A tyrosine on one helix of the ribosomal protein eL30, from Thermoprotei, lies at the centre of the site this antibody Fv covers. Around it are leucines, another tyrosine and charged side chains, with a short helix and loop alongside.

Target sequence: MSSKTVSLDDEIRLLIKTGKVIIGAKRAVRALKIGKAKGVVIADKIPPWIEGDVLYYAKLGGVKVIRYGKTSYELGTTCGKPFPISTIAILDPGESRLLEEGE

Starting Fv: VH: EVQLQESGPSLVKPSQTLSLTCSVTGVSVTSAQLNWIRKFPGNKFEYMGYINSGGSISYNPSLKSRISFTRDTSKNQFYLKLNSVTTEDTATYYCAIVLGGIWGAGTTVTVSS VL: DVVMTQSPVSLPVSLGDQASISCRSSQSLVDSDGFTLLHWFLQKPGQSPKLLIYKASTRESGVPDRFSGSGSGTDFTFKISRVEAEDLGVYFCFQILKTPFTFGGGTKLEIK

This is the structural model for those sequences.
């Protein structure tokens, strides 16, 4: 099987195109709390109380945390949104490989 | 809106099996960690256990010989069976998604001959 | 099992008073990542339990800021800065660090 080299931005674009997500910190944390989320993406330099809740509930639910490594402005742009995005809950990864083993 | 609703008999005779149903709306039973918790007369809660989204179960050791959890994904229901009940099993039984702060209204079960 | 000791058992107050409830655990509730795995919830007669505080000090969404929690390790305090009639009921602490999860004995908040 040939491997694909795909940037994190491309994996996120594929997630948005082919999968199901919840965008926004409050809604994403609620999805983690109830068990709907299969993974979560967080931007860099987000408010500590948001990061704390995401990490807490992801740990308790056994949910993978994907650190975007860039700002919420950049994550918003990658998602095709005219606003910054701190947090994305992944309900269905679609064709994206974000939730596969490895980093 | 996630909601939980317990149902089952209100009266069970000693030595019988108590069977309760948690009907779940707003989330799949396979996408949540579902818990059974009971409250005895006198405001004493006892945690009975959970089933996580992947189907792994944890029971309270005090109940492990008598208790089982199952799920039915087609009906979106979560079940409790408690064998060999005594009057000390008289309680209000709740299903809950503890991390989400979501509890059912509870169902009161009396064990009496 | 982790033993949770809650006091007082009954707390009579006048409306507008501050209320303070204590909860003590038989072992630390701090996990390996530094989170404190203690909840506070309220149950009013005939109603479902309502989560008020998680991680010992973080208010659940929609919970008024007159409710607060504090403490770490084994000693925890829950406070209401100004009691309102809608706050009456039985308050419980609840640990979720180690199965089986365990509860305090409850504190009944009632009007004098």

All structures and effects here come from computational prediction rather than measurement, so real binding may differ. Residues are numbered sequentially along each chain, and the antibody's are marked heavy or light.

That central tyrosine is target Tyr56, and light Phe35, Leu37, Tyr54 and Lys55 all rest against it. Salt bridges surround this cluster: light Asp31 and Asp33 pair with target Lys59, light Lys55 with target Asp53, and light Glu60 with target Lys33. The heavy chain reaches target Ile34, Lys36, Tyr57 and Leu60. Each candidate is built from the best design so far, called the reference, and compared with it.

The first candidate carries light F35Y, and predicted binding is reduced. Light Phe35, in CDR-L1, packs against target Leu55 and Tyr56. Tyrosine keeps the ring but adds a hydroxyl, which may be hard to accommodate against a largely nonpolar surface. The model finds no reliable pose for the candidate, so this remains an inference.

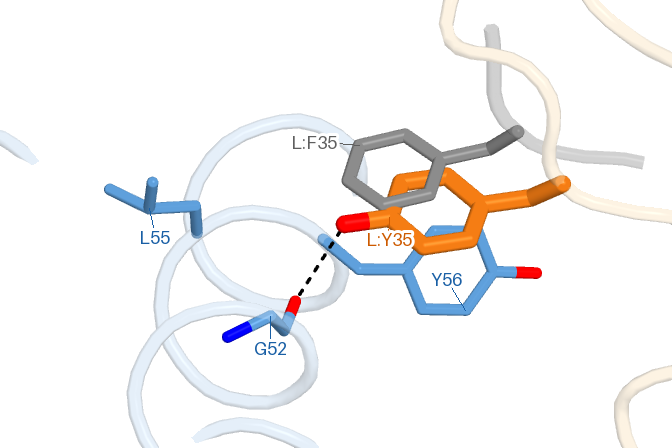
Light F35Y beside target Gly52, Leu55 and Tyr56, with the old side chain in gray, the new one in orange and target residues in blue. In every panel, a dashed line is a polar contact in that particular model; some don't hold up in repeat predictions, and the text doesn't count them.

With light L37Q, the modelled interaction gets weaker. Light Leu37, also in CDR-L1, lies against target Tyr56. The candidate cannot be placed with confidence, but a flexible amide is plausibly a poorer partner for that ring than a branched hydrocarbon.

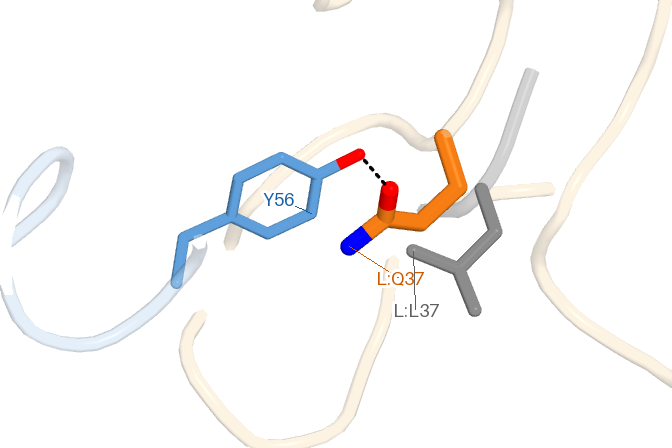
Light L37Q next to target Tyr56.

Heavy S31R together with light Y54F is predicted to weaken binding. Heavy Ser31, in CDR-H1, makes a backbone-to-backbone hydrogen bond with target Lys36, so arginine would bring positive charge near a lysine. Light Tyr54, a framework residue, packs on target Asp53, Tyr56 and Tyr57 and hydrogen-bonds to the aspartate, which phenylalanine's side chain cannot do. Either swap could be responsible, and no dependable pose emerges.

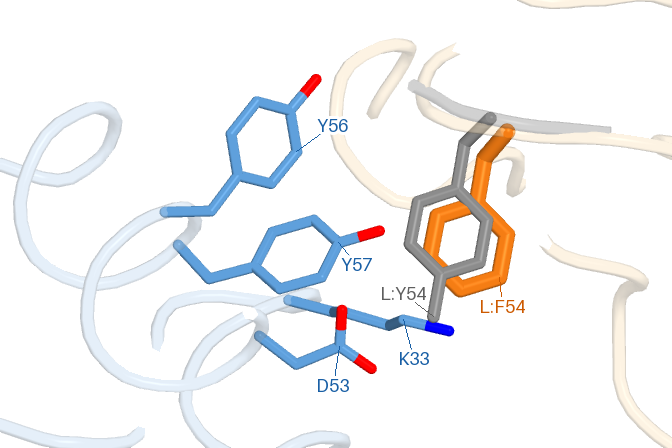
Light Y54F, laid onto the earlier design's pose, with target Lys33, Asp53, Tyr56 and Tyr57.

A candidate combining heavy S31K and light S32I is expected to be a weaker binder. Lysine, like arginine, puts a long cation near target Lys36. Light Ser32 only grazes target Lys59, but it sits between the aspartates that pair with that lysine, where a bulky isoleucine might disturb CDR-L1. The binding pose is uncertain and the two effects cannot be separated.

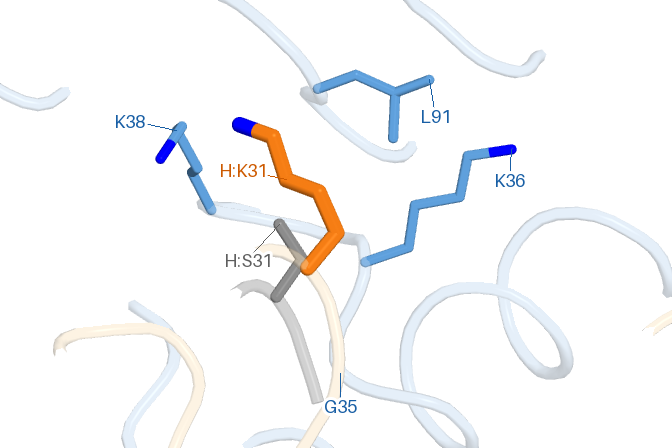
Heavy S31K near target Gly35, Lys36, Lys38 and Leu91.

When light F35V is paired with light Y54L, predicted binding is reduced. Both original rings rest on target Tyr56, and the replacements are hydrophobic but smaller and not flat. Leucine also cannot keep the hydrogen bond to target Asp53. With no trustworthy pose, the tentative reading is that hydrophobicity alone does not suffice across this pair of positions.

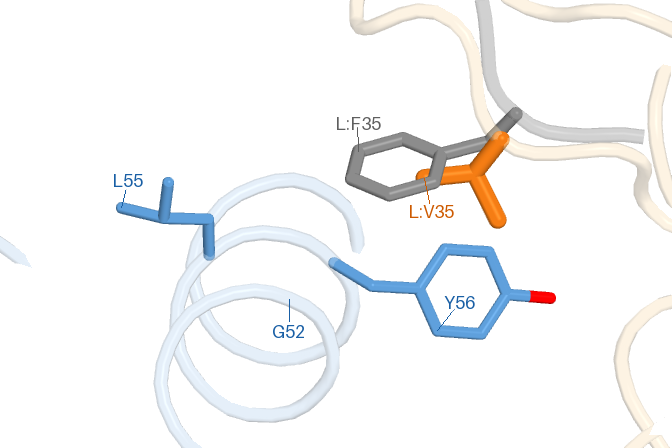
Light F35V, laid onto the earlier design's pose, with target Gly52, Leu55 and Tyr56.

Heavy I102F is predicted to weaken binding. Heavy Ile102, in CDR-H3, makes only glancing contact with target Arg30 and Ile34. A larger ring might seem a way to close the gap, yet the model cannot settle on a pose, and such faint contacts do not explain the loss.

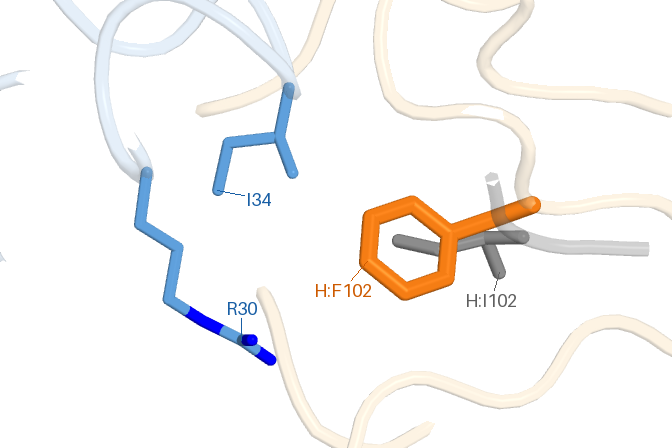
Heavy I102F near target Arg30 and Ile34.

The next candidate has heavy I102L and light Y54K, and the modelled interaction gets weaker. Leucine is a mild change of shape at the edge of the interface. Lysine could in principle pair with target Asp53, but it gives up the ring that lies against target Tyr56 and Tyr57. That looks the larger disruption, although the swaps come together and the pose is unresolved.

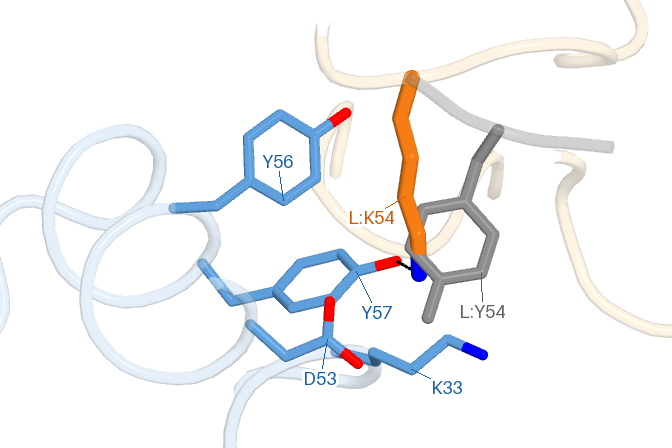
Light Y54K among target Lys33, Asp53, Tyr56 and Tyr57.

Heavy G100S gives what is expected to be a weaker binder. Heavy Gly100 just brushes target Lys33, and the serine version has no convincing pose, so contacts say little. Glycine permits backbone angles that other residues find costly, and CDR-H3 may need that freedom here.

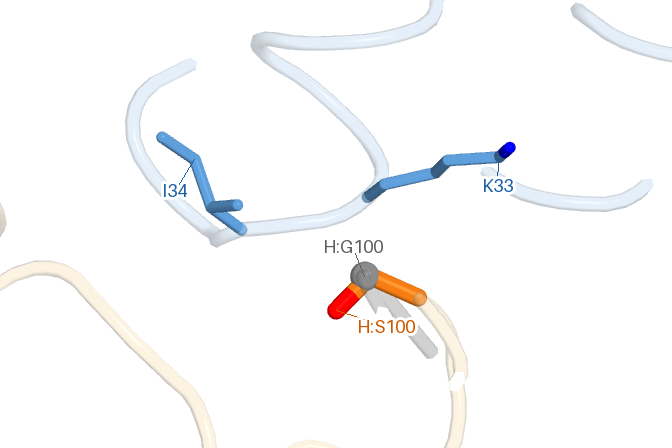
Heavy G100S beside target Lys33 and Ile34.

For light F35E, predicted binding is reduced. Glutamate puts a charge where the phenyl ring meets target Leu55 and Tyr56, and the candidate is not confidently placed. Taken with the tyrosine and valine candidates, this suggests that the position suits a large, wholly nonpolar ring.

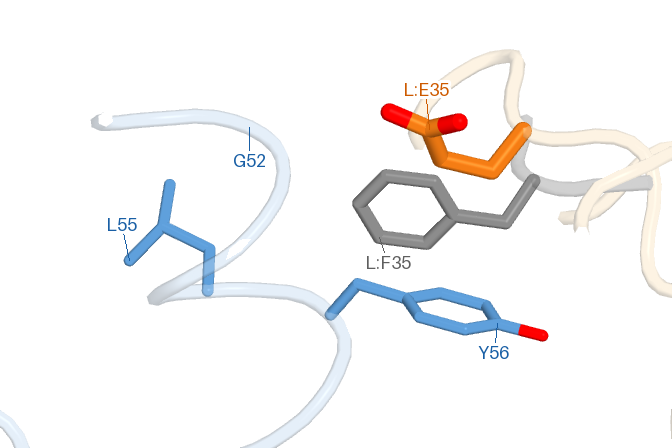
Light F35E with target Gly52, Leu55 and Tyr56.

With heavy A32S and heavy G101N, the modelled interaction gets much stronger. Heavy Ala32 in CDR-H1 hardly reaches target Ile34 and Gly35, whereas serine packs on Gly35. Heavy Gly101 in CDR-H3 has no steady contact, whereas asparagine lies against target Lys33 and Tyr57. Their neighbours adjust too: heavy Ser31 trades its backbone bond with target Lys36 for a hydrogen bond to the backbone of target Gly35, and heavy Ile102 now packs on target Ile34.

These modest polar side chains appear to fill unused space and seat the heavy chain more closely, though neither can be credited alone. Both swaps are carried forward, and this candidate becomes the reference.

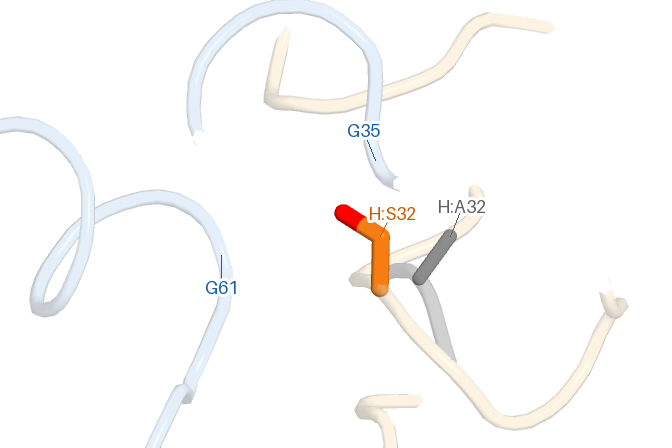
Heavy A32S, with the old binder laid onto the new pose, near target Gly35 and Gly61.

Light S61Y, made on this new reference, is predicted to weaken binding. Light Ser61 in CDR-L2 has no lasting contact with the target. The tyrosine reaches target Lys26, and light Leu37 gains packing on target Leu60. These additions do not account for the result, which shows that more contact need not mean a better prediction.

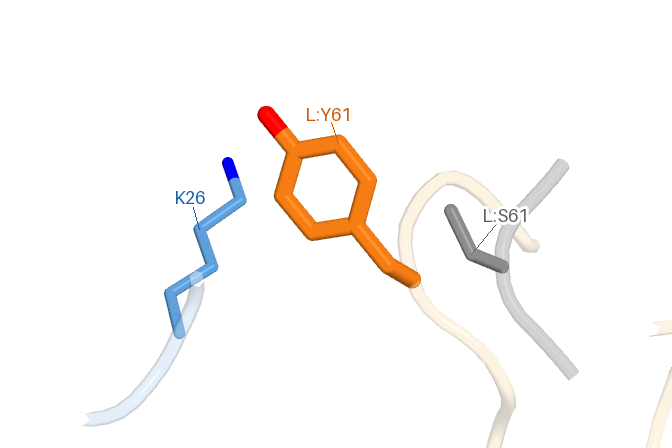
Light S61Y and target Lys26.

With heavy N101R, predicted binding is reduced. Arginine keeps asparagine's packing on target Lys33 and Tyr57 and adds a hydrogen bond to the Lys33 backbone, but it brings its positive charge close to that lysine's. Elsewhere the heavy chain gains: Ser32 bonds to the backbone of target Gly61, Val98 packs on target Lys33, and Leu99 makes a backbone bond with target Leu60.

The light chain, however, loses the salt bridge from Glu60 to target Lys33, along with Tyr54's hydrogen bond and packing on target Asp53. Repulsion and extra bulk probably shift the interface at the light chain's expense.

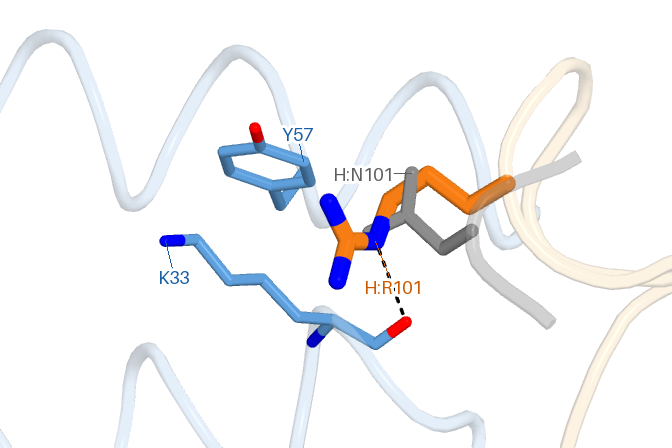
Heavy N101R against target Lys33 and Tyr57.

A candidate with heavy V27D and light K55T is expected to be a much weaker binder. Heavy Val27 in CDR-H1 packs on target Lys36, and aspartate offers an opposite charge at the cost of that nonpolar surface. Light Lys55 in CDR-L2 both pairs with target Asp53 and lies along target Tyr56, and a short, neutral threonine is ill suited to either job. No clear pose forms, and the loss cannot be divided between the swaps.

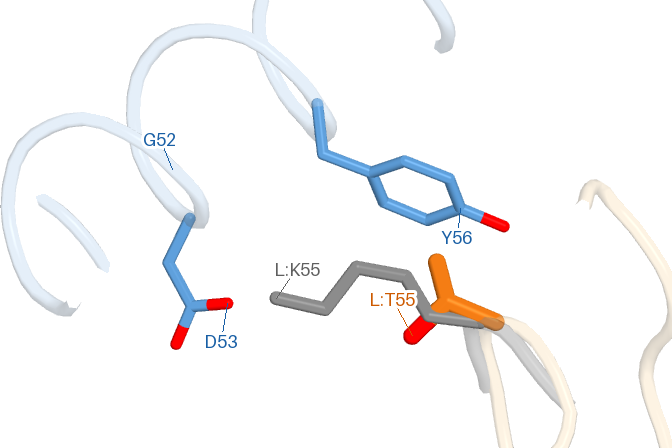
Light K55T, laid onto the earlier design's pose, with target Gly52, Asp53 and Tyr56.

Heavy Q33G with heavy L99I makes the modelled interaction much weaker. In the reference, heavy Gln33 of CDR-H1 hydrogen-bonds to the backbone of target Leu60 and packs on target Gly61, while glycine keeps no steady contact. In CDR-H3, heavy Ile99 retains leucine's packing on target Leu60 and also touches target Lys33 and Tyr57. Heavy Ser31 loses its bond to the target Gly35 backbone. Removing the glutamine is the likelier cause, since it seems to anchor CDR-H1, but no candidate tests that alone.

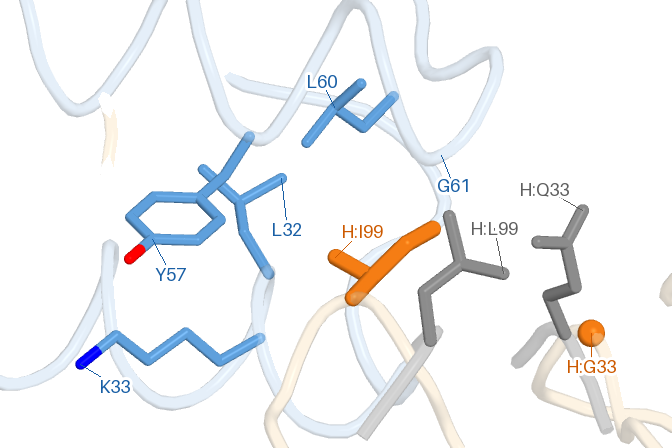
Heavy L99I and Q33G, with the old binder laid onto the new pose, among target Leu32, Lys33, Tyr57, Leu60 and Gly61.

Heavy L99H is predicted to strengthen binding. Histidine packs on target Leu60 as leucine does, and also hydrogen-bonds to that residue's backbone. Light His39 gains packing on target Tyr56 as well. Carbonyls at the end of a helix often lack partners, so a ring that can both pack and donate a hydrogen bond probably suits this spot. The swap joins heavy A32S and G101N in the reference.

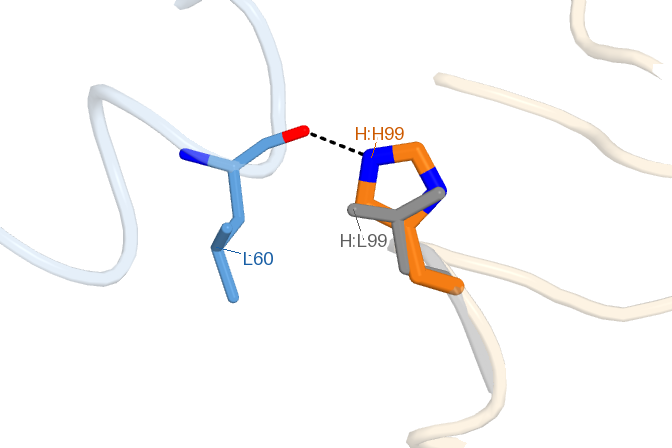
Heavy L99H beside target Leu60.

For heavy S32R combined with light D31G, predicted binding is greatly reduced. In the current reference, heavy Ser32 packs on target Gly35 and hydrogen-bonds to its backbone, a close fit that probably leaves little room for arginine. Light Asp31 forms a salt bridge with target Lys59, which glycine cannot keep. The model offers no firm pose, and either change or both may be to blame.

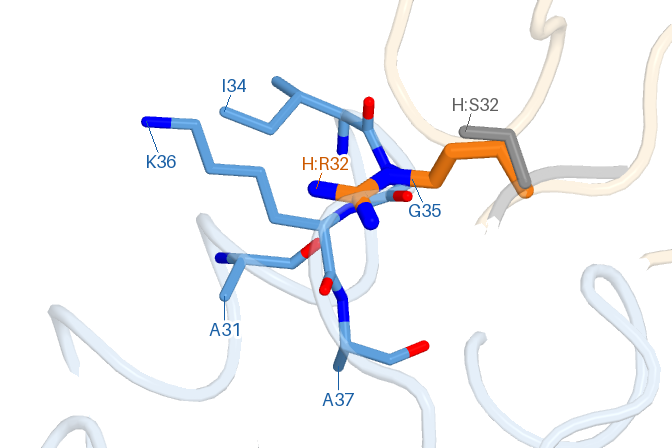
Heavy S32R, laid onto the earlier design's pose, by target Ala31, Ile34, Gly35, Lys36 and Ala37.

Light Y54N yields what is expected to be a much weaker binder. In the reference, light Tyr54 spans target Lys33, Asp53, Tyr56 and Tyr57 and hydrogen-bonds to Asp53. Asparagine can form hydrogen bonds but has neither the reach nor the broad face. The candidate has no secure pose, yet this lone swap does isolate the position. It agrees with the paired phenylalanine, leucine and lysine candidates in suggesting that ring and hydroxyl work together.

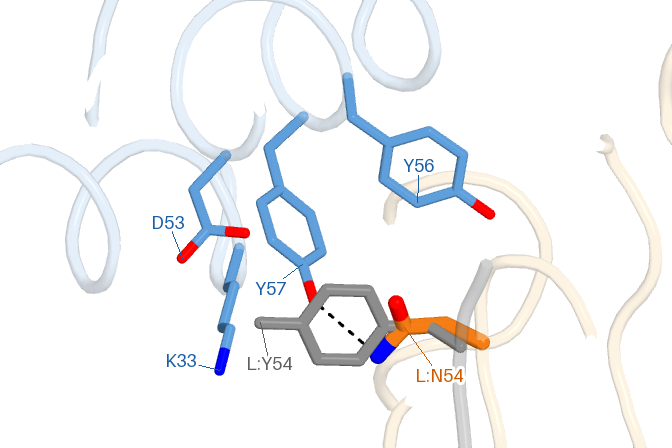
Light Y54N with target Lys33, Asp53, Tyr56 and Tyr57.

The best design overall carries heavy A32S, L99H and G101N with an unchanged light chain. It is expected to be a much stronger binder than the starting Fv, although confidence in its modelled interface is only moderate.

Final Fv: VH: EVQLQESGPSLVKPSQTLSLTCSVTGVSVTSSQLNWIRKFPGNKFEYMGYINSGGSISYNPSLKSRISFTRDTSKNQFYLKLNSVTTEDTATYYCAIVHGNIWGAGTTVTVSS VL: DVVMTQSPVSLPVSLGDQASISCRSSQSLVDSDGFTLLHWFLQKPGQSPKLLIYKASTRESGVPDRFSGSGSGTDFTFKISRVEAEDLGVYFCFQILKTPFTFGGGTKLEIK

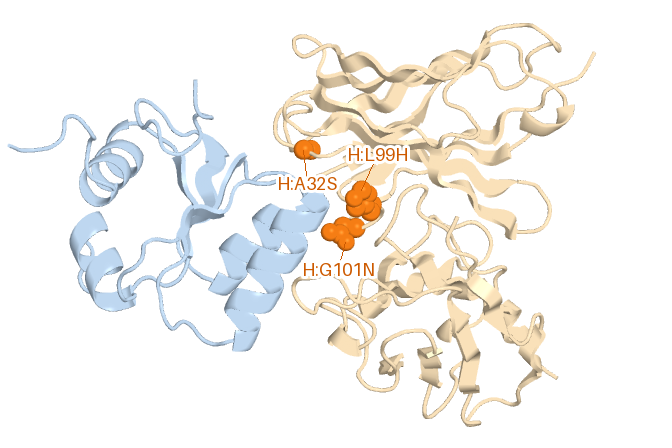
The whole final complex, with the target in pale blue, the binder in pale orange and side chains that differ from the start as orange spheres.

On this target, the predictions favor a close-fitting, largely nonpolar cradle for Tyr56: phenylalanine at light 35, leucine at light 37 and tyrosine at light 54, with light His39 adding packing and a hydrogen bond. They also favor keeping complementary charges around it, with light Asp31 and Asp33 facing target Lys59, light Lys55 facing target Asp53, and light Glu60 facing target Lys33. Support for those charges comes from the modelled contacts, since none is swapped alone.

From the heavy chain, the predictions favor neutral polar side chains that reach the target's exposed backbone. In the final model, heavy Ser31 and Ser32 bond to target Gly35, heavy Gln33 and His99 to target Leu60, and heavy Asn101 to target Lys33. Heavy Val2, Ile97 and Ile102 cover target Ile34, and heavy 100 is best left as glycine.

The changes to avoid, by these predictions, are shrinking the light-chain rings, making light 35 or 37 more polar, and adding aromatic bulk at heavy 102 or light 61. Long positive side chains near target Lys33 and Lys36 are also disfavored, most clearly at heavy 101.